Mutations in a minibinder against a DUF4911 domain-containing protein

The target is a DUF4911 domain-containing protein from Thermodesulfobacteriota.

Target sequence: MNSCSESLVLTVTPEKIGLFRFILESYDNLAILTTLDRHQGVVMLRYPAGNQAEIEELLTALPLQLGQAHPNFEVEKTVN

Starting binder sequence: SREAVAEFFRRTLFLLRAARDSELSAEVKRVVSEALRYIFEGVPSEEVSDEDMEDVLASMPPEVRAALDRLAAELQ

Predicted structure:
């Protein structure tokens, strides 16, 4: 099915999850956000591999907590 | 309106993609980062609406908006 999709687990300020989702959904077909733990602010970002560079640039541009990997959830690349 | 919000984010994505192989890459990243930080600090955390986002975008510093417009024109 999605043989080239990737996922990334991030920590974001819990109060900012909605804003982060709003921003991501404002970009057509960029990524899908799933909340894994709303109290700790752990979210998963799933995106086509072709969007990785844009995802990385956006995560670098946003406030610090959006770019941090959660200690208990490793950064994950799903190939195949 | 939703159209204005969607156009802003479409433009920032266009800029990031178009500048990748350009000498303008560093400037585009800096200006887009400044704009996104402004949004993140200015939009209320509770429930984000199109109105809240539009208000923040309308209040964005004119120099940031002008820089985005100039970079878009330079990159097509």
């Amino acid at each position: 099915m999605n043989s080239c999709s990737e996922s990334l687990v991030l920590t974001v300020t819990p109060e900012k999850i909605g804003l982060f989702r709003f921003i991501l959904e404002s970009y057509d077909n960029l990524a899908i956000l799933t909340t894994l733990d709303r109290h700790q602010g752990v979210v998963m970002l799933r995106y086509p591999a072709g969007n990785q560079a844009e995802i990385e640039e956006l995560l670098t541009a946003l406030p610090l907590q959006l770019g941090q990997a959660h200690p208990n959830f490793e950064v994950e690349k799903t190939v195949n | 309106s939703r159209e204005a919000v969607a156009e802003f984010f479409r433009r920032t994505l266009f800029l990031l993609r178009a500048a990748r192989d350009s000498e303008l890459s560093a400037e585009v990243k800096r200006v887009v980062s400044e704009a996104l930080r402004y949004i993140f600090e200015g939009v209320p955390s509770e429930e984000v609406s199109d109105e809240d986002m539009e208000d923040v975008l309308a209040s964005m510093p004119p120099e940031v908006r002008a820089a985005l417009d100039r970079l878009a024109a330079e990159l097509q």

All structures and binding effects described here are computed predictions, not measurements.

The first candidate carries Arg37→His in the binder's second helix, where the arginine makes no steady target contact. Introducing it gives a large decline in predicted binding. No reliable pose emerges, which the contacts do not explain, and the starting design remains the parent, the best design so far.

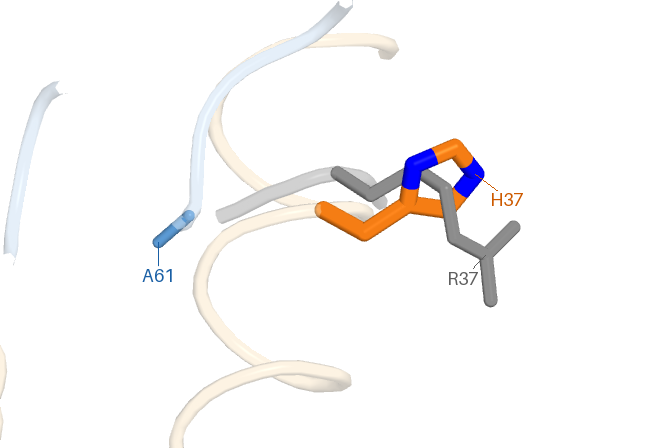
Arg37→His laid onto the parent's pose near target Ala61, with the old side chain gray, the new one orange and target residues blue. Dashes in these pictures mark polar contacts in a single prediction; the text follows the consensus of the predictions, so the two can differ.

Leu13→Arg replaces a first-helix leucine resting against target Tyr27 and Glu54. The modelled interface binds better, and this candidate becomes the parent. Arginine keeps the Tyr27 contact, hydrogen-bonds to the target's Asp28 backbone and forms a salt bridge with Glu54. Its long, positive side chain probably suits this acidic patch, outweighing contacts lost by binder Leu16, Arg17 and Lys29.

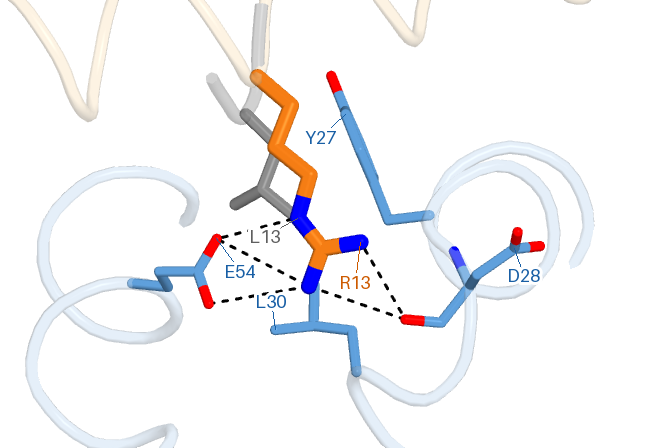
Leu13→Arg with target Tyr27, Asp28, Leu30 and Glu54.

Phe40→Gly removes a second-helix ring that lies against target Lys16, Leu19, Ile23, Leu62, Pro63 and Leu64. In the model, this variant is seemingly a far weaker binder. It has no dependable pose, probably because glycine leaves this largely hydrophobic pocket empty.

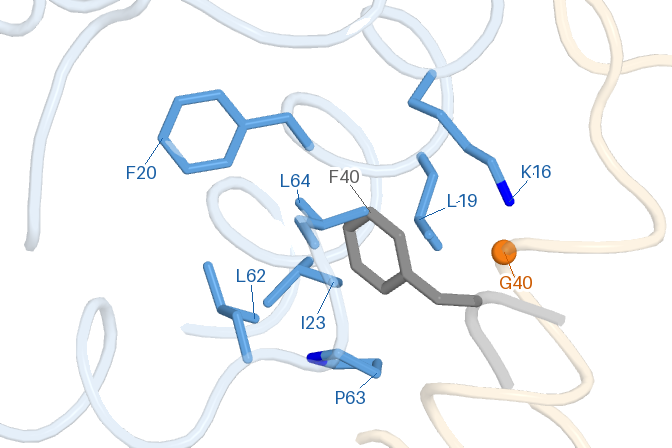
Phe40→Gly with target Lys16, Leu19, Phe20, Ile23 and Leu62 to Leu64.

Leu16→Glu changes a first-helix residue that only grazes target Glu57. Predicted binding falls sharply, and the binder cannot be placed with confidence. A negative charge beside the target's glutamate is plausibly repelled.

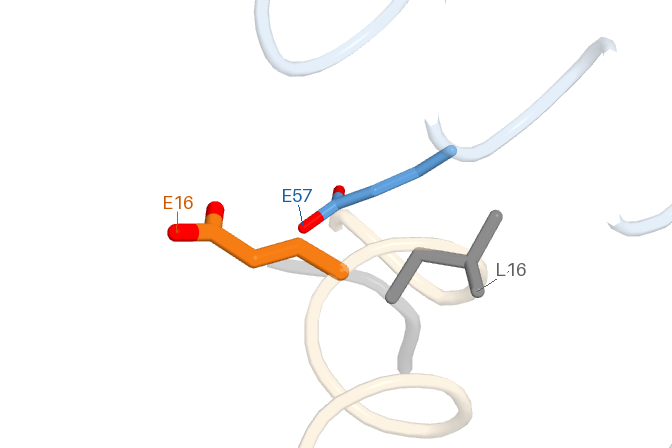
Leu16→Glu laid onto the parent's pose near target Glu57.

Arg13→His alters the residue that reaches target Tyr27, Asp28 and Glu54. The interface is predicted to bind worse. Only the Tyr27 contact survives, suggesting that histidine is too short and too weakly charged to replace arginine's polar interactions.

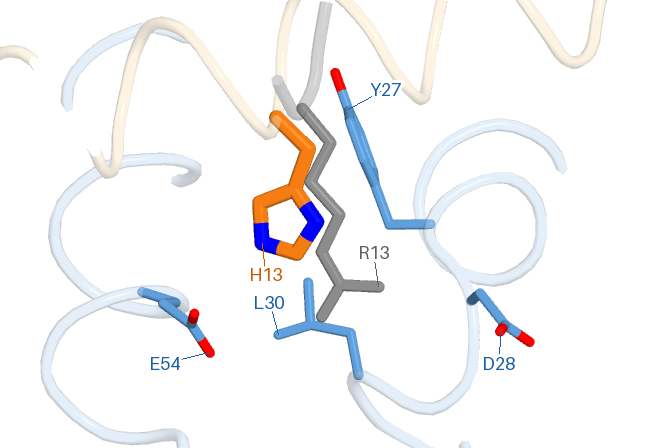
Arg13→His with target Tyr27, Asp28, Leu30 and Glu54.

Val43→Phe enlarges a binder loop residue that touches target Leu19. The variant appears no different in predicted strength, so the parent stands. Phenylalanine keeps that contact and gains a backbone hydrogen bond to target Lys16, while binder Arg17 settles against target Glu54. The loop seems to accommodate extra bulk without profiting from it.

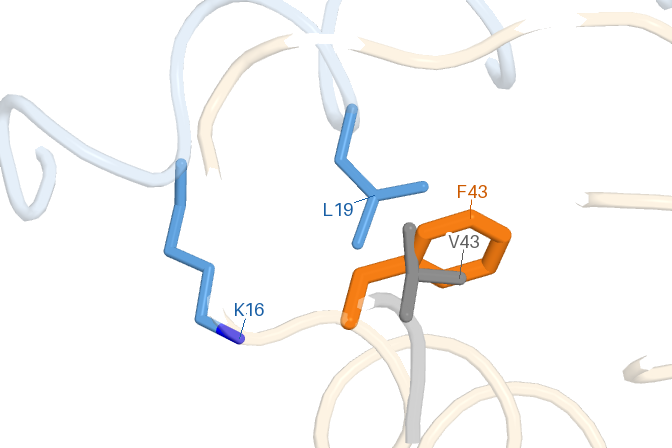
Val43→Phe with target Lys16 and Leu19.

Phe9→Val + Arg37→Trp changes both a first-helix ring lying on target Ile23, Ser26 and Tyr27 and an arginine that now brushes target Pro63. The pair brings a steep decline in predicted binding, with no trustworthy pose. Lost packing at position 9 or crowding at 37 could be responsible, but the two cannot be separated.

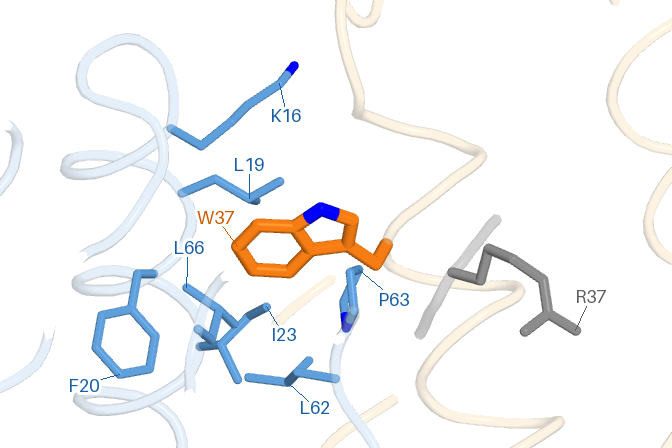
Arg37→Trp with target Lys16, Leu19, Phe20, Ile23, Leu62, Pro63 and Leu66.

Arg37→Val on its own replaces the same arginine at the edge of target Pro63. The modelled interface binds far worse and has no reliable arrangement. Valine is poorly suited to helices, but the loss of so light a contact hardly explains the result.

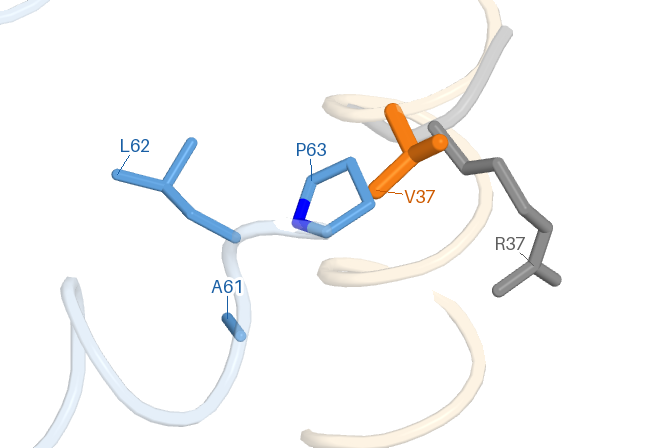
Arg37→Val laid onto the parent's pose near target Ala61, Leu62 and Pro63.

Phe40→Asp exchanges the ring between target Leu19, Ile23 and Leu62 for a short acid. This candidate is predicted to be a much weaker binder. As with glycine, no convincing pose is found; aspartate probably underfills the pocket and is costly to bury among nonpolar side chains.

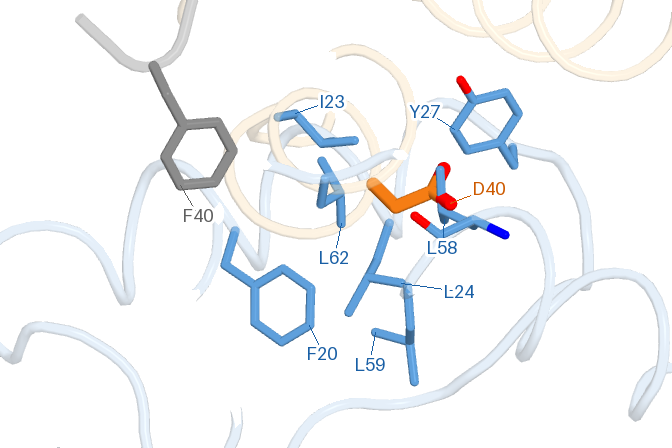
Phe40→Asp laid onto the parent's pose, with target Phe20, Ile23, Leu24, Tyr27, Leu58, Leu59 and Leu62.

Leu16→Phe returns to the leucine that skims target Glu57. The result is an improvement in predicted binding, and the mutation is carried forward. The ring packs against Glu57, and binder Arg20 gains contact with target Ala53. A larger, uncharged side chain likely closes a gap without the repulsion expected of glutamate.

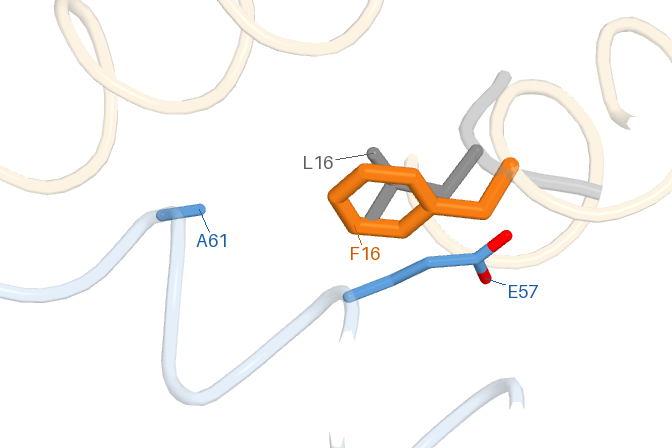
Leu16→Phe with target Glu57 and Ala61.

Arg17→Tyr replaces a first-helix arginine that forms a salt bridge with target Glu54. The computed interface binds far worse. Tyrosine finds no steady partner, and binder Arg20 loses its contact with target Ala53. The charge pairing at position 17 therefore seems important.

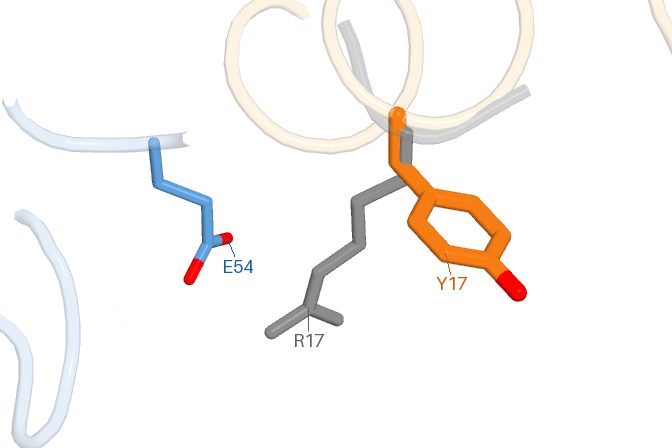
Arg17→Tyr with target Glu54.

Phe40→Trp enlarges the ring in the pocket around target Leu19, Ile23, Leu62 and Pro63. The variant is a stronger binder in the model and becomes the parent. Tryptophan retains the backbone hydrogen bond to target Lys16 and also reaches target Phe20, so its broader ring probably fills the pocket more completely.

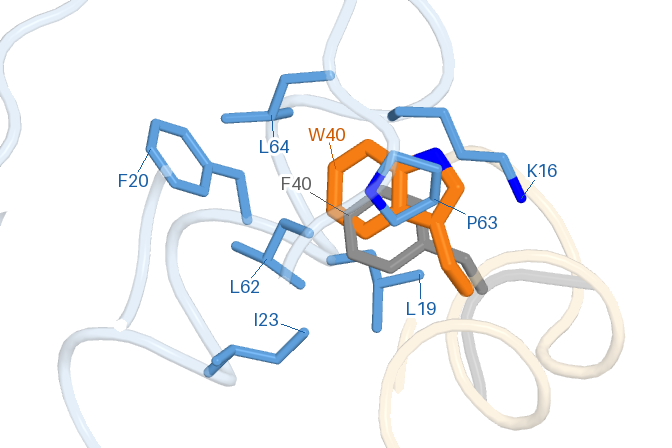
Phe40→Trp with target Lys16, Leu19, Phe20, Ile23 and Leu62 to Leu64.

Glu41→Asp shortens a second-helix residue with no lasting target contact. Predicted binding shows essentially no shift, and the mutation is not kept. Binder Trp40 picks up target Val12, but aspartate itself stays clear of the target, which may be why the exchange matters little.

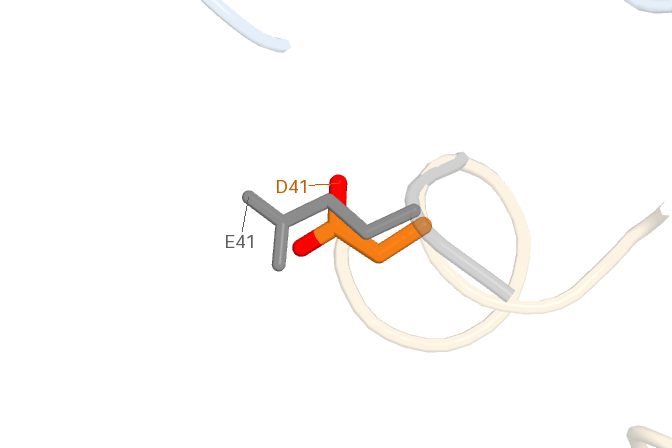
Glu41→Asp, with no target residue close enough to be drawn.

Arg37→His + Arg65→Lys changes the arginine that brushes target Pro63 and another, in the fourth helix, without steady target contact. The interface is predicted to bind better, and both mutations pass into the parent. His37 hydrogen-bonds to the target's Ala61 backbone and packs against Pro63, whereas Lys65 stays off the interface. These contacts make histidine a plausible contributor, but neither mutation is isolated here. Histidine alone fared far worse in the starting design, so any benefit apparently depends on Lys65, the intervening mutations or both.

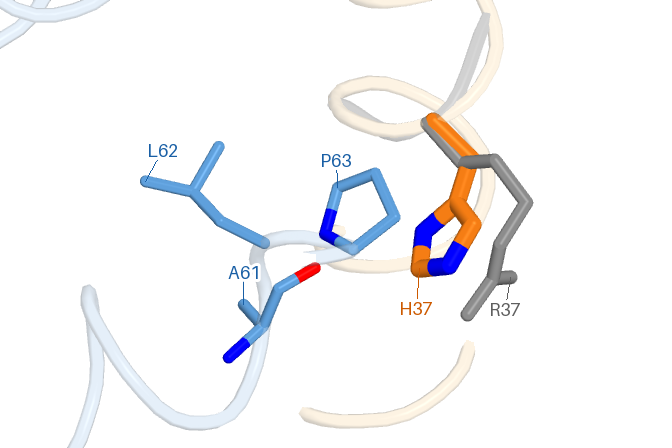
Arg37→His with target Ala61, Leu62 and Pro63.

His37→Tyr puts a longer aromatic residue in place of the histidine that meets target Ala61 and Pro63. The candidate is seemingly a far weaker binder in the model. Its pose is uncertain; tyrosine may be too long to reproduce histidine's hydrogen bond.

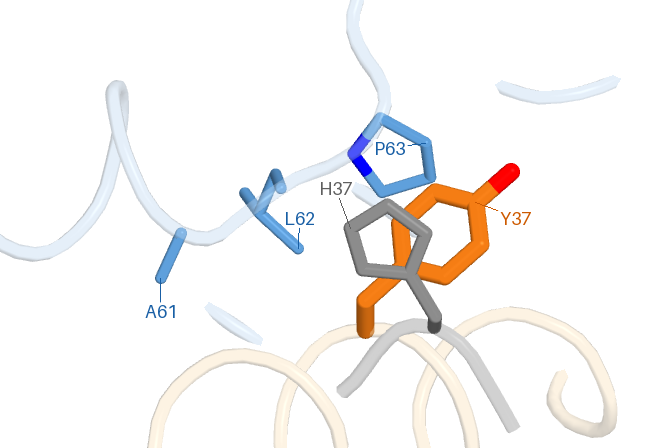
His37→Tyr laid onto the parent's pose near target Ala61, Leu62 and Pro63.

His37→Leu makes that same neighbour of target Ala61 and Pro63 nonpolar. Predicted binding drops steeply, again without a credible pose. Leucine's side chain cannot form hydrogen bonds, consistent with this parent relying on a compact polar group here.

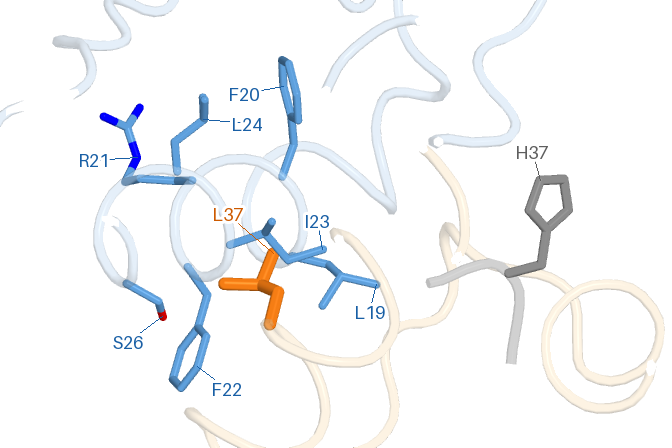
His37→Leu laid onto the parent's pose, with target Leu19 to Leu24 and Ser26.

Trp40→Phe restores the original ring to the pocket, where tryptophan extends as far as target Phe20. The modelled interface binds far worse. Phenylalanine keeps the other pocket contacts but loses Phe20, and a new contact between binder Leu36 and target Ala61 does not compensate. The reversal supports the inference that filling the pocket matters.

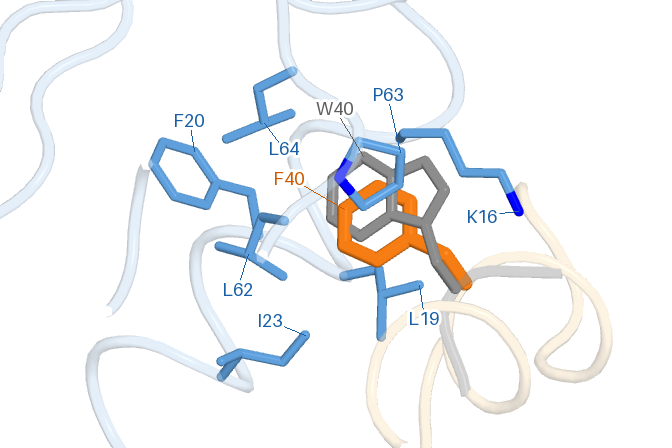
Trp40→Phe with target Lys16, Leu19, Phe20, Ile23 and Leu62 to Leu64.

Phe9→Leu + Val43→Met alters the ring on target Ile23, Ser26 and Tyr27 together with the loop residue on target Leu19. This variant is predicted to be a weaker binder. Leu9 loses Tyr27 and touches target Phe22, which gains binder Arg2 and Ala6 as neighbours but loses Val48. Met43 keeps Leu19, and new backbone hydrogen bonds link it to target Lys16 and binder Arg13 to Tyr27. Since position 43 tolerated phenylalanine, the lost ring at 9 is the likelier cause, though this remains untested.

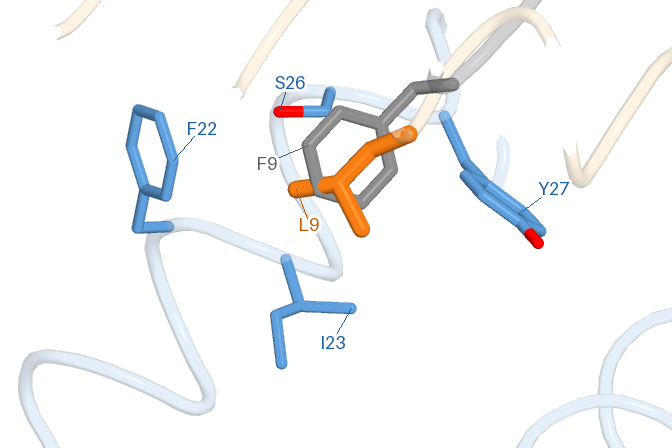
Phe9→Leu with target Phe22, Ile23, Ser26 and Tyr27.

Arg20→Met replaces a first-helix arginine that, in this parent, forms a salt bridge with target Glu57. Introducing it gives a decline in predicted binding. Methionine lies against target Ala53 and Glu54, and binder Phe16 and Arg17 gain packing, while binder Val5 loses target Phe22. The added packing apparently cannot replace the charge pair.

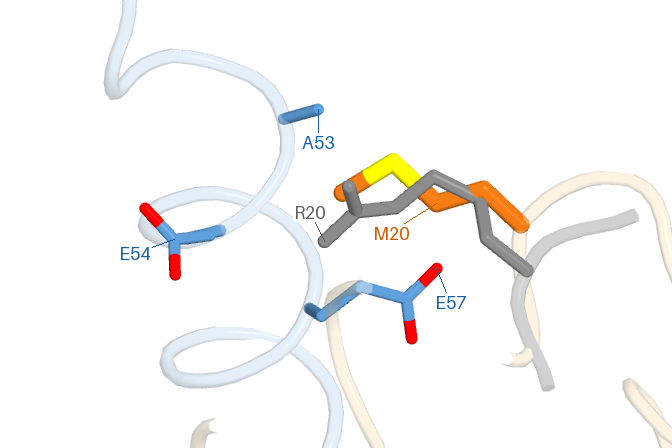
Arg20→Met with target Ala53, Glu54 and Glu57.

The best design overall carries Leu13→Arg + Leu16→Phe + Arg37→His + Phe40→Trp + Arg65→Lys. It is predicted to bind far better than the starting design, with a confidently modelled interface.

Final binder sequence: SREAVAEFFRRTRFLFRAARDSELSAEVKRVVSEALHYIWEGVPSEEVSDEDMEDVLASMPPEVKAALDRLAAELQ

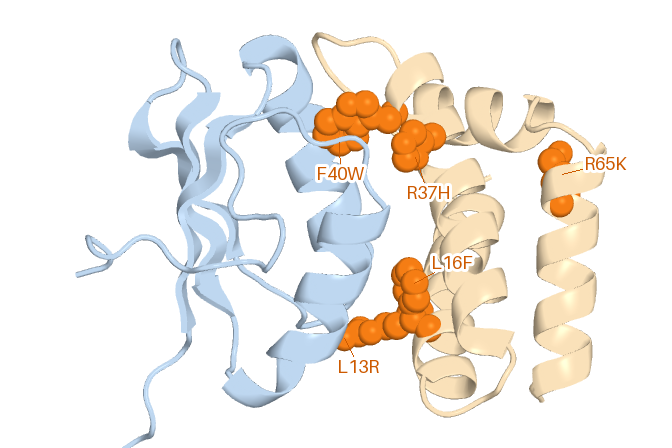
The final complex, with the target pale blue, the binder pale orange and side chains that differ from the start as orange spheres.

Against this target, the predictions favor a large aromatic residue at binder position 40, preferably tryptophan, in the pocket lined by target Leu19, Phe20, Ile23, Leu62 and Pro63. They also favor arginines at binder positions 13, 17 and 20 facing target Glu54 and Glu57, with phenylalanine at 16 against Glu57. Histidine at 37 suits the target's Ala61 backbone and Pro63, though only in the later sequence context. Phenylalanine at 9, against target Ile23, Ser26 and Tyr27, appears worth keeping, although it was never changed alone.

The predictions disfavor small or acidic residues at binder position 40, an acid at 16, loss of the positive charges at 13, 17 or 20, and valine, leucine or tyrosine at 37. Binder positions 41 and 43 seem more permissive, but the single mutations tried there bring no predicted gain.